User: One arginine stands out on this target: a positive charge at the end of an exposed loop, beside a histidine, a proline and two glycines. The target is a DUF2690 domain-containing protein from Streptomyces, and the binder is an antibody Fv. What does the design start from?
Target sequence: DLERRVNLRLRRQVLLLCAAMVTPAAVVHASRTTASQPAARPPVCTLRSCEGRNPRTTACEDPVTTASHTAADGARLEIRLSPSCRAGWIRAWPTHPGFGIEITGPDARPQSAVEGARPAGGEVTTTTMIAAPHPGSLRACYYPSLGHPGRECFYGTRAP
Starting design, heavy then light chain: VH: QVQLQQSGPEVVKPGASVKMSCKASGYTFTEDPMHWVRQKPGQGLDWIGYISFDNGKADYDEKFKGKATLTSDTSTSTAYMELSSLRSEDTAVYYCARLYYNYKKRTLTMYWGQGTLVTVSS VL: DIVMTQSPDSLAVSLGERVTMNCKSSQSLYLFYKGKDALAWYQQKPGQSPKLLIYWASTRASGVPDRFSGSGSGTDFTLTISSVQAEDVAVYYCQQGHNYWTFGGGTKLEIK

Backbone model:
């Protein structure tokens, strides 16, 4: 009983030190900061099981940008890749409503997004995830609004 | 009612340039571009290019690069096309056209000008 | 470059007959983000500007009579007039909107 209360106080102190004070030396040994970073866990999905899932709400915790493009109308696009999930997607900052973005690759179902009205906050638009067995073969295409018929496409690179 | 009113016919000699206009009326919107289409006598439709009113940028079919120059004046809702170094094979009717997509109703409407005849003769 | 090929070049039919005309593209016109083919059909009557009939391969534009219908996908498309009327005398053009615009060469419809 007494040992349990003491242990709870010690655990609370270590948690407060980690939360309140982030010092490299003291936090590393007194806290679980080195041990609090869990060992790599299996990804929540891989390849085809990631297809169609939302990258913002799916815990693929290692994304990197493998390519970026600035469109003629000023829109910015990125191909994102999670090496652990072996899945990719597009992030886009478009300049006009009614645009489309699409990511394709070999042996994978294409993923896309479209925005019909201009967002009030200028939010980034993403596709859902595509399986990326061959990340360098992922192709992103930007389609400006319907009246602007020229598309712009670019390829990703291989993950390190 | 939306209308596209084009400038009148032009008769010019080989080597000359001509600049024609297309004025939009009925309502004003800067997001929808103006397209230009050529139709030679007795022939089909050739897409020339488009110009965006919102940023003034134009893009062209490859065979019209260097031949056609598209500009616009958003304050008057008017698009312009200049054709340079005219030859007899440039004799045609030139249309402006505007595509309007209503994202709420999910309907597409297209407006065409009446056409501007350009005749190139010696 | 996407090439659009229409056939036949011309048709002569009797009033009330069913007419089909074809349009082929050198590349697929399917847009995955739309789930639709970027293919339109236009009617141009003598002495007039073109008029949009069909877009997204099969969607009739406002005010277009039910006798006009579009079908097909990918690279092969068809315009059908179920019962030709006198006012349907025109040249019909297909147009791709997948990347820029390209018109087909047209099909001329006449009444015999």
């Amino acid at each position: 009983d007494l040992e349990r209360r003491v242990n709870l106080r010690l655990r609370r102190q270590v948690l407060l030190l980690c939360a309140a004070m982030v010092t490299p030396a003291a936090v590393v040994h007194a806290s679980r900061t080195t041990a609090s970073q869990p060992a790599a866990r299996p990804p929540v999905c891989t390849l085809r099981s990631c297809e169609g899932r939302n990258p913002r709400t799916t815990a693929c915790e290692d994304p990197v940008t493998t390519a970026s493009h600035t469109a003629a109308d000023g829109a910015r696009l990125e191909i994102r890749l999670s090496p652990s999930c072996r899945a990719g997607w597009i992030r886009a900052w478009p300049t006009h409503p009614g645009f489309g973005i699409e990511i394709t690759g070999p042996d994978a179902r294409p993923q896309s997004a479209v925005e019909g009205a201009r967002p009030a906050g200028g939010e980034v638009t993403t596709t859902t995830m595509i399986a990326a067995p061959h990340p360098g073969s992922l192709r992103a295409c930007y389609y400006p609004s319907l009246g602007h018929p020229g598309r712009e496409c670019f390829y990703g690179t291989r993950a390190p | 009612q939306v209308q596209l009113q084009q400038s009148g016919p032009e008769v010019v000699k080989p080597g000359a340039s001509v600049k024609m206009s297309c004025k939009a009326s009925g309502y004003t919107f800067t997001e929808d571009p103006m397209h230009w289409v050529r139709q030679k006598p007795g022939q089909g439709l050739d897409w020339i290019g488009y110009i965006s009113f919102d940023n003034g940028k134009a893009d062209y079919d490859e065979k019209f690069k260097g031949k056609a120059t598209l500009t616009s004046d958003t304050s008057t809702s008017t698009a312009y096309m200049e054709l340079s170094s005219l030859r007899s094979e440039d004799t045609a009717v030139y249309y402006c056209a505007r595509l309007y997509y209503n994202y709420k109703k999910r309907t597409l409407t297209m407006y065409w000008g009446q056409g501007t005849l350009v005749t190139v003769s010696s | 470059d996407i090439v659009m090929t229409q056939s036949p070049d011309s048709l002569a039919v009797s009033l009330g007959e069913r007419v089909t005309m074809n349009c082929k593209s050198s590349q697929s016109l399917y847009l995955f983000y739309k789930g639709k083919d970027a293919l339109a059909w236009y009617q141009q009557k003598p002495g007039q500007s073109p008029k949009l009939l069909i877009y997204w391969a099969s969607t009739r534009a406002s005010g277009v009579p039910d006798r006009f219908s579009g079908s097909g996908s990918g690279t092969d498309f068809t315009l059908t007039i179920s019962s030709v009327q006198a006012e349907d005398v025109a040249v019909y053009y297909c147009q791709q909107g997948h990347n820029y615009w390209t018109f087909g060469g047209g099909t001329k419809l006449e009444i015999k």

Advisor: That arginine is the target's Arg151, and in the starting model L:His98 and L:Asn99 both hydrogen-bond to it. The heavy chain covers the target's Gly147, His148 and Pro149, while L:Tyr33 lies against a strand region around Gly100 and Tyr143. Numbering runs sequentially along each chain. The binding labels come from scoring the interfaces of predicted structures, so structures and outcomes alike are computed, not measured. The starting design is the first current lead.

User: The first trial pairs H:P33V with L:Y33W. What happens?

Advisor: H:Pro33 packs against the target's Gly147 and His148, and L:Tyr33 against its Gly100, Val114 and Tyr143. The double change is a far poorer predicted binder, so the current lead stays. The model finds no trustworthy placement for the variant, so there are no new contacts to explain the drop, and neither change can be singled out.

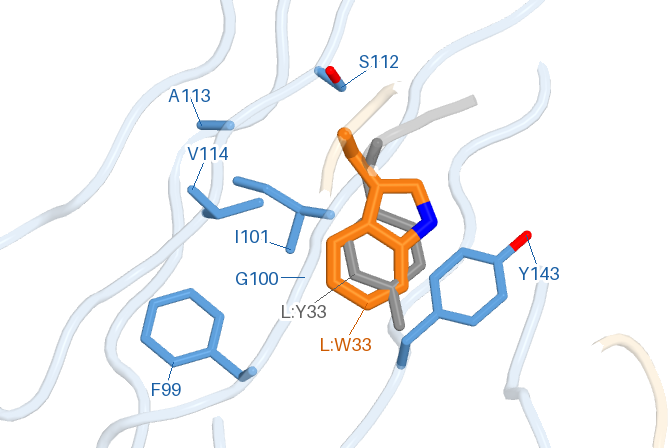
Close-up of L:Y33W near the target's Gly100, Val114 and Tyr143, with the old side chain gray, the new one orange and the target's residues blue. In every panel, a dashed line is a polar contact in that particular model; some don't hold up in repeat predictions, and the text doesn't count them.

User: Next come H:Y50S and L:Y33K together. How do they fare?

Advisor: H:Tyr50 rests on the target's His148 and Pro149; L:Tyr33 has the role just described. The predicted effect is strongly negative, and the lead is unchanged. Again no reliable pose emerges. A likely reason is that both changes remove an aromatic ring from a packed spot, leaving a small serine and a charged lysine.

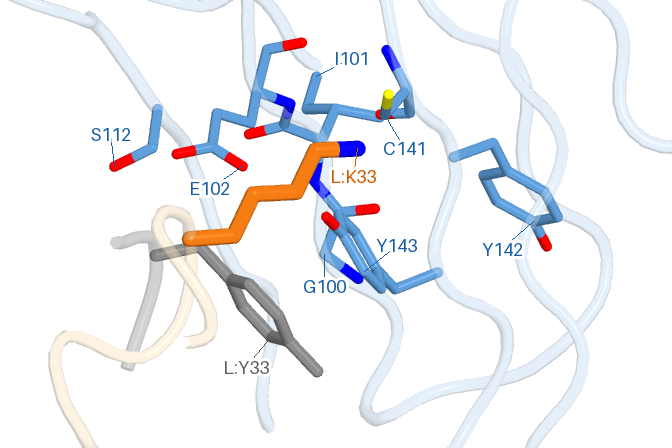
L:Y33K laid onto the earlier design's pose, near the target's Gly100, Glu102 and Tyr143.

User: What if the light chain takes L:F32L and L:H98E?

Advisor: L:Phe32 packs on the target's Pro110, Gln111 and Ser112, and L:His98 hydrogen-bonds to Arg151. This pair is a better predicted binder and becomes the current lead. L:Glu98 now forms a salt bridge with Arg151 and a hydrogen bond to the target's Tyr143. L:Leu32 packs on Glu102, Gln111 and Ala113, and its backbone hydrogen-bonds to Glu102. L:Tyr33 gains contact with Phe99 and Glu102, though it loses Val114. Opposite charges at Arg151 probably help, but the trial doesn't separate the two changes.

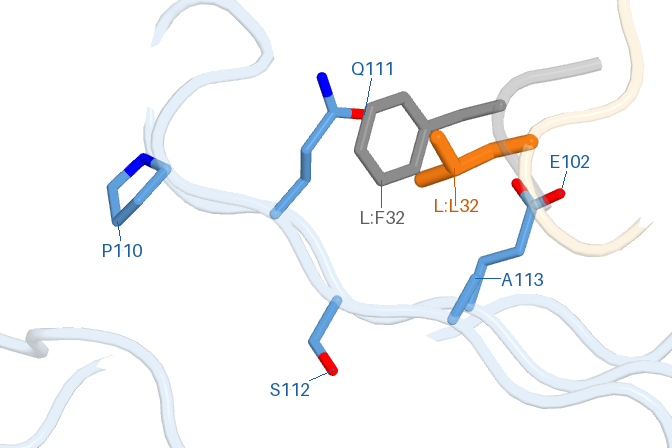
Close-up of L:F32L near the target's Glu102, Gln111 and Ala113.

User: On that lead, the next trial combines L:Y33W with L:N99D. Does a second acid near Arg151 matter?

Advisor: L:Tyr33 now touches the target's Phe99, Gly100, Glu102, Glu115 and Tyr143, and its backbone hydrogen-bonds to Glu102. L:Asn99 packs on Arg151, and its side chain hydrogen-bonds to that residue's backbone. Together the changes make a far poorer predicted binder, and the lead holds. With no dependable pose, the contacts can't say why; an acid near an arginine is evidently not enough to rescue this pair.

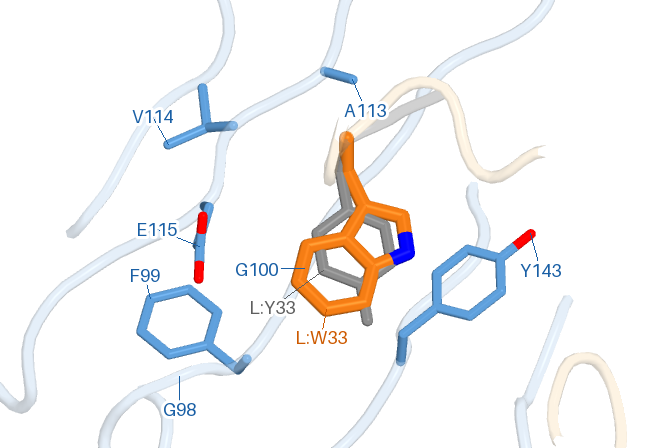
Close-up of L:Y33W near the target's Phe99, Gly100, Glu115 and Tyr143.

User: Now H:S52D joins L:Y33W. What does the aspartate meet?

Advisor: H:Ser52 only grazes the target's His148, while L:Tyr33 keeps its broad contacts. The pair is a poorer predicted binder, by a plain rather than a large margin, so it isn't carried forward. Yet H:Asp52 packs on His148 and hydrogen-bonds to it, and L:Trp33 keeps the tyrosine's contacts and adds Leu146. Against that, H:Asp54 loses a hydrogen bond to the target's His96, and L:Glu98 no longer packs on Arg151. Those losses may outweigh the gains, but the balance is unclear.

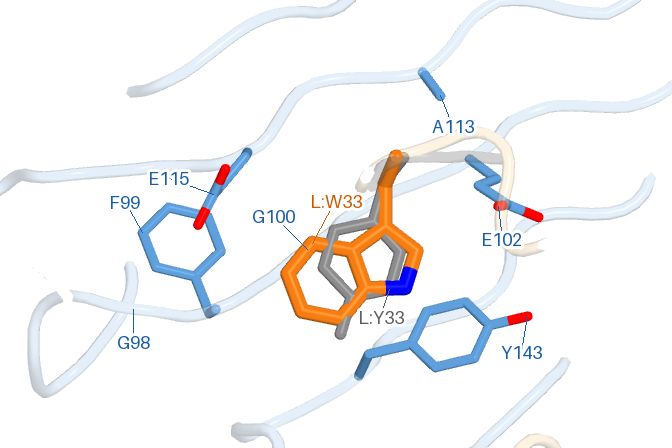
Close-up of L:Y33W near the target's Phe99, Gly100, Glu102 and Tyr143.

User: Suppose H:S52D comes instead with H:Y103R, leaving L:Tyr33 alone?

Advisor: H:Ser52 is again the light touch on His148, and H:Tyr103 packs on the target's Pro97. This time the predicted effect is positive, and both changes enter the current lead. H:Asp52 packs on and hydrogen-bonds to His148, H:Arg103 still packs on Pro97, and H:Asp54 again loses its bond to His96. The new polar contact at His148 may contribute, though the two changes aren't tested apart.

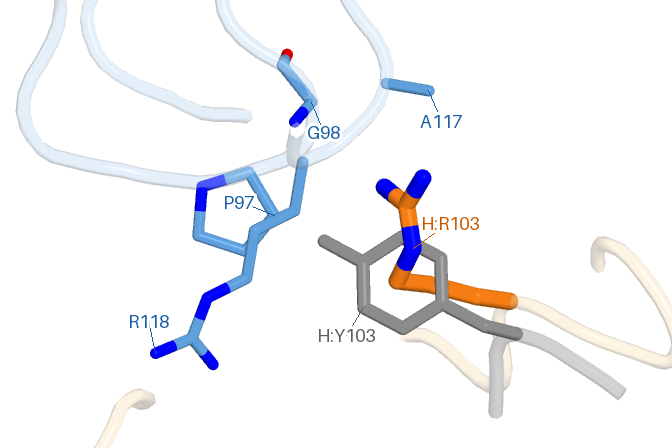
Close-up of H:Y103R near the target's Pro97, Gly98 and Ala117.

User: What do L:W56S and L:E98W do to this lead?

Advisor: L:Trp56 packs on the target's Leu146. L:Glu98 holds its salt bridge with Arg151 and its hydrogen bond to Tyr143. Replacing both gives a far poorer predicted binder, and the lead stands. No convincing pose is found. Serine gives up most of tryptophan's bulk, and tryptophan can't supply glutamate's negative charge, so either loss could plausibly hurt.

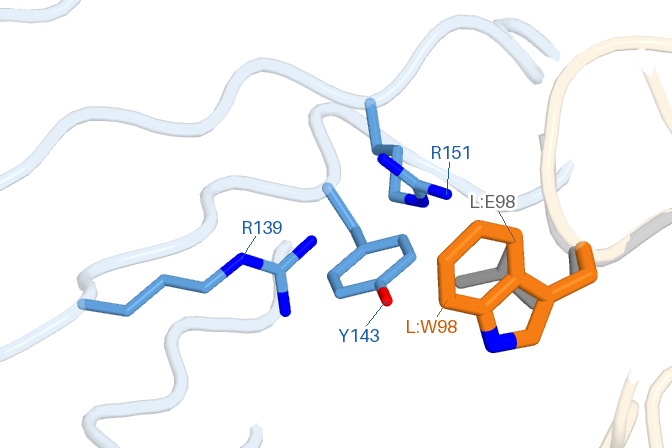
L:E98W laid onto the earlier design's pose, near the target's Arg139, Tyr143 and Arg151.

User: And H:Y50M with L:L32N?

Advisor: H:Tyr50 covers the target's His148 and Pro149. L:Leu32 packs on Glu102, Gln111 and Ala113, with its backbone bonded to Glu102. The predicted effect is negative and large; nothing is carried forward. The model can't place the variant with confidence. One possible reason is polarity: asparagine is a poor substitute for leucine where the side chain mainly packs.

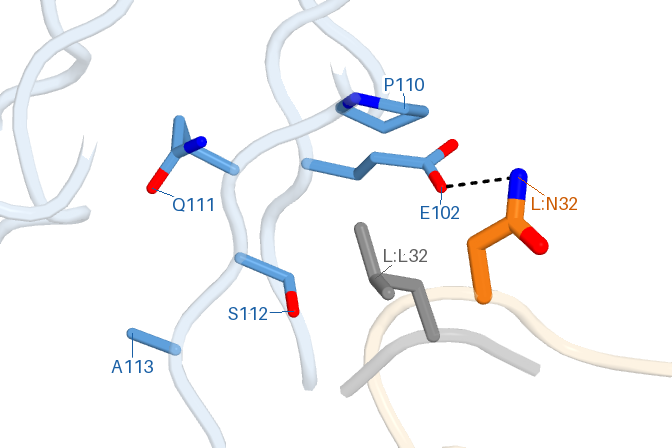
Close-up of L:L32N near the target's Glu102, Gln111 and Ala113.

User: The next trial tries L:L32H and L:Y100I. What is at stake?

Advisor: L:Leu32 has the same contacts as before. L:Tyr100 packs on the target's Gly150 and shares a backbone-to-backbone hydrogen bond with Pro149. The result is a far poorer predicted binder, so the lead remains. There is no settled pose to inspect. Histidine is more polar than leucine, and isoleucine lacks tyrosine's ring; either may matter.

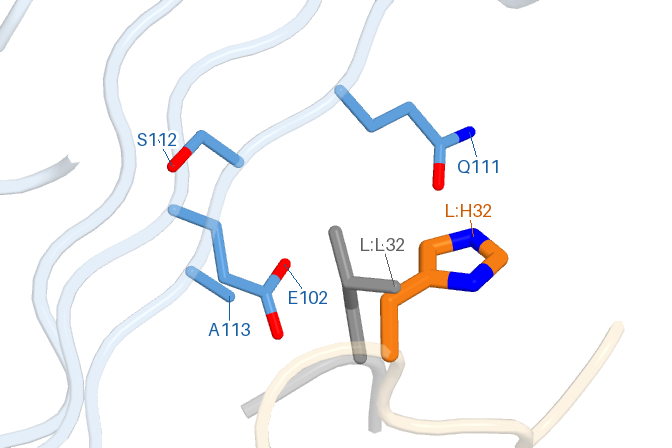
L:L32H laid onto the earlier design's pose, near the target's Glu102, Gln111 and Ala113.

User: How about L:Y33H with L:N99S, both smaller but still polar?

Advisor: L:Tyr33 spans Phe99, Gly100, Glu102, Glu115 and Tyr143, and L:Asn99 grips Arg151 through packing and a hydrogen bond to its backbone. This too is a far poorer predicted binder, and the lead is kept. L:His33 adds a side-chain hydrogen bond to Glu102 but loses Phe99 and Glu115. L:Ser99 still packs on Arg151 without the hydrogen bond. Elsewhere, H:Leu108 gains contact with Leu146. The smaller side chains probably cover too little.

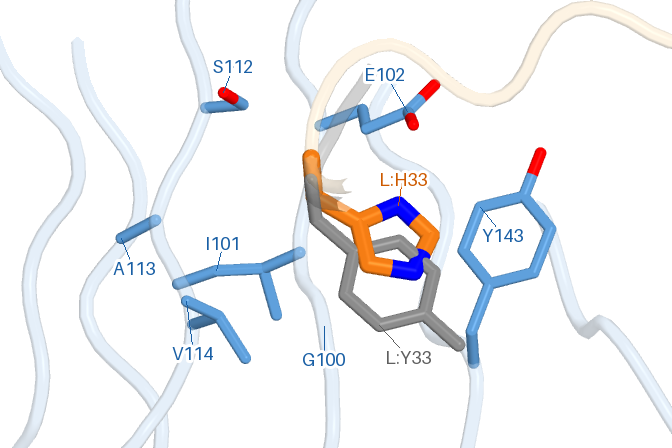
Close-up of L:Y33H near the target's Gly100, Glu102 and Tyr143.

User: L:L32F restores the starting residue, this time alongside L:N99D. What follows?

Advisor: L:Leu32 packs on Glu102, Gln111 and Ala113; L:Asn99 holds Arg151 as before. The predicted effect is strongly negative, leaving the lead as it is. The pose is too uncertain to yield contacts, so they don't explain the result, and the trial can't tell whether the phenylalanine, the aspartate or both are to blame.

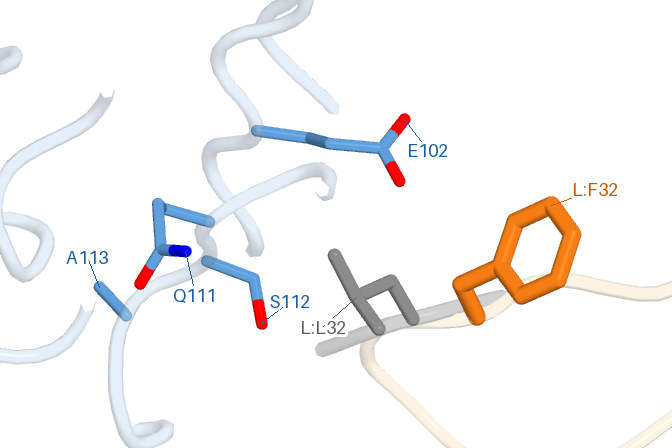
Close-up of L:L32F near the target's Glu102, Gln111 and Ala113.

User: Then H:D54N and L:L32I, two changes that barely alter size?

Advisor: H:Asp54 has no steady contact with the target in the current lead, and L:Leu32 has its usual packing. The pair is a better predicted binder and becomes the new lead. H:Asn54 still makes no steady contact, and L:Ile32 reproduces every leucine contact, including the backbone hydrogen bond to Glu102. The contacts therefore don't explain the gain.

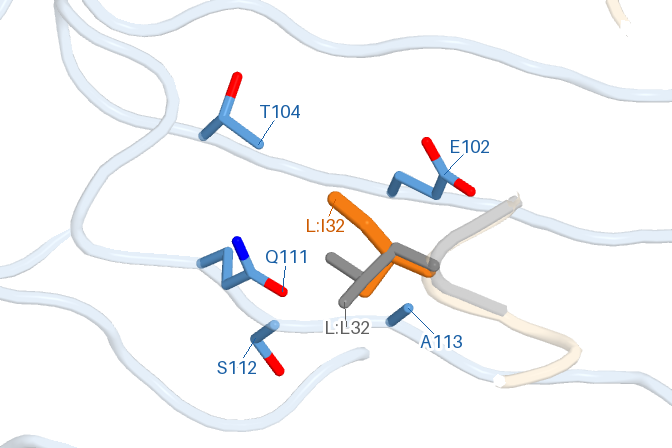
Close-up of L:L32I near the target's Glu102, Gln111 and Ala113.

User: What about H:E31W and L:Y33L?

Advisor: H:Glu31 packs on the target's Pro97, and L:Tyr33 keeps its wide set of contacts. Together the changes make a far poorer predicted binder, and the lead is unchanged. No reliable pose results. Leucine packs, but it has neither tyrosine's ring nor its hydroxyl, which may be part of the cost.

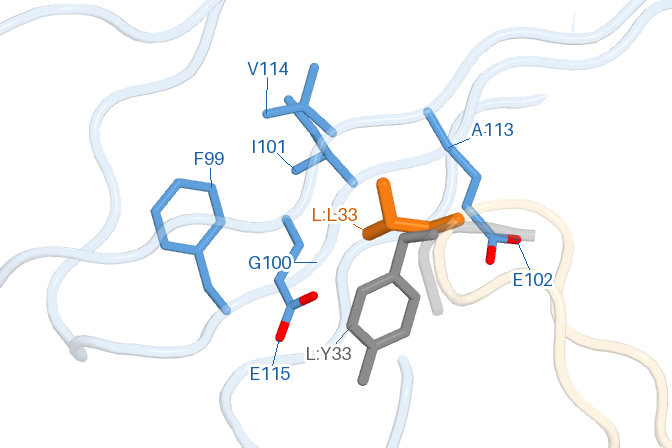
L:Y33L laid onto the earlier design's pose, near the target's Phe99, Gly100, Glu102 and Glu115.

User: And H:P33M with L:K34R, which keeps the positive charge?

Advisor: H:Pro33 packs on Gly147 and His148. L:Lys34 packs on the target's Glu115 and Leu146 and forms a salt bridge with Glu115. The predicted effect is negative and large, so the lead stays. H:Met33 keeps only His148. L:Arg34 still packs on Leu146 and hydrogen-bonds to Gly98's backbone, but the salt bridge is gone. H:Asp52 loses His148 and H:Leu99 loses Leu146, while H:Trp47, L:Ile32 and L:Tyr33 pick up Pro149, Pro110 and Val114. Losing the polar and charged pairings probably outweighs the new packing.

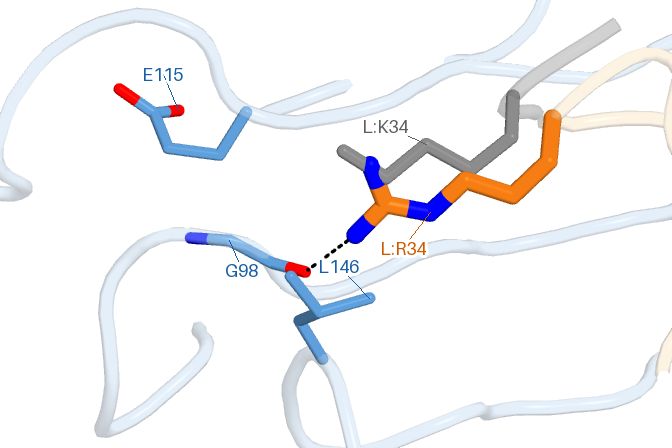
Close-up of L:K34R near the target's Gly98, Glu115 and Leu146.

User: Which design is the overall best?

Advisor: It is the lead set by H:D54N and L:L32I, which also carries H:S52D, H:Y103R and L:H98E. It is a far better predicted binder than the start, with a confidently modelled interface; whether it really binds is unknown.
Overall best design, heavy then light chain: VH: QVQLQQSGPEVVKPGASVKMSCKASGYTFTEDPMHWVRQKPGQGLDWIGYIDFNNGKADYDEKFKGKATLTSDTSTSTAYMELSSLRSEDTAVYYCARLYYNRKKRTLTMYWGQGTLVTVSS VL: DIVMTQSPDSLAVSLGERVTMNCKSSQSLYLIYKGKDALAWYQQKPGQSPKLLIYWASTRASGVPDRFSGSGSGTDFTLTISSVQAEDVAVYYCQQGENYWTFGGGTKLEIK

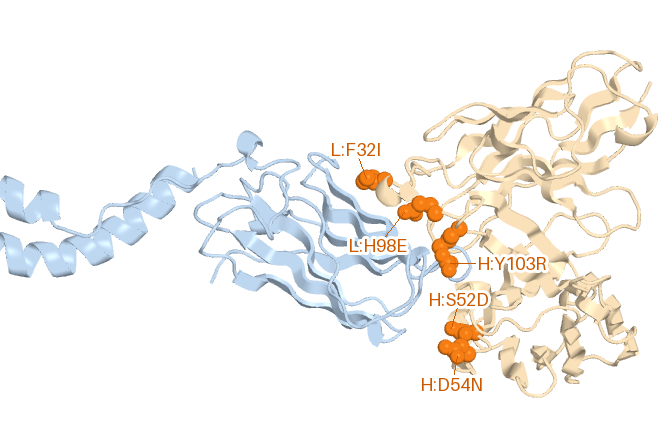
The whole complex, with the target pale blue, the binder pale orange and the side chains that differ from the start shown as orange spheres.

User: So what does this target want from a binder?

Advisor: The predictions favor an acid at L:98, facing Arg151 and Tyr143, and a tyrosine at L:33: tryptophan, lysine, histidine and leucine all appear only in poorer pairs, though never alone. At L:32 they favor leucine or isoleucine over asparagine or histidine; phenylalanine's return also coincides with a drop, but beside L:N99D. L:Asn99 is best kept, since aspartate and serine there feature only in poorer pairs.

On the heavy chain, aspartate at H:52 suits His148, though it also appears in one poorer pair. Tyrosine at H:50 and proline at H:33 look worth keeping against the Gly147 to Pro149 loop, as do L:Trp56 at Leu146, L:Tyr100 by Gly150 and L:Lys34 opposite Glu115. Arginine is accepted at H:103 and asparagine at H:54, with no clear contact to explain a benefit. What to avoid, as far as paired changes can show, is trimming the aromatic residues, putting polar side chains at L:32, or giving up the charge pairs at Arg151 and Glu115.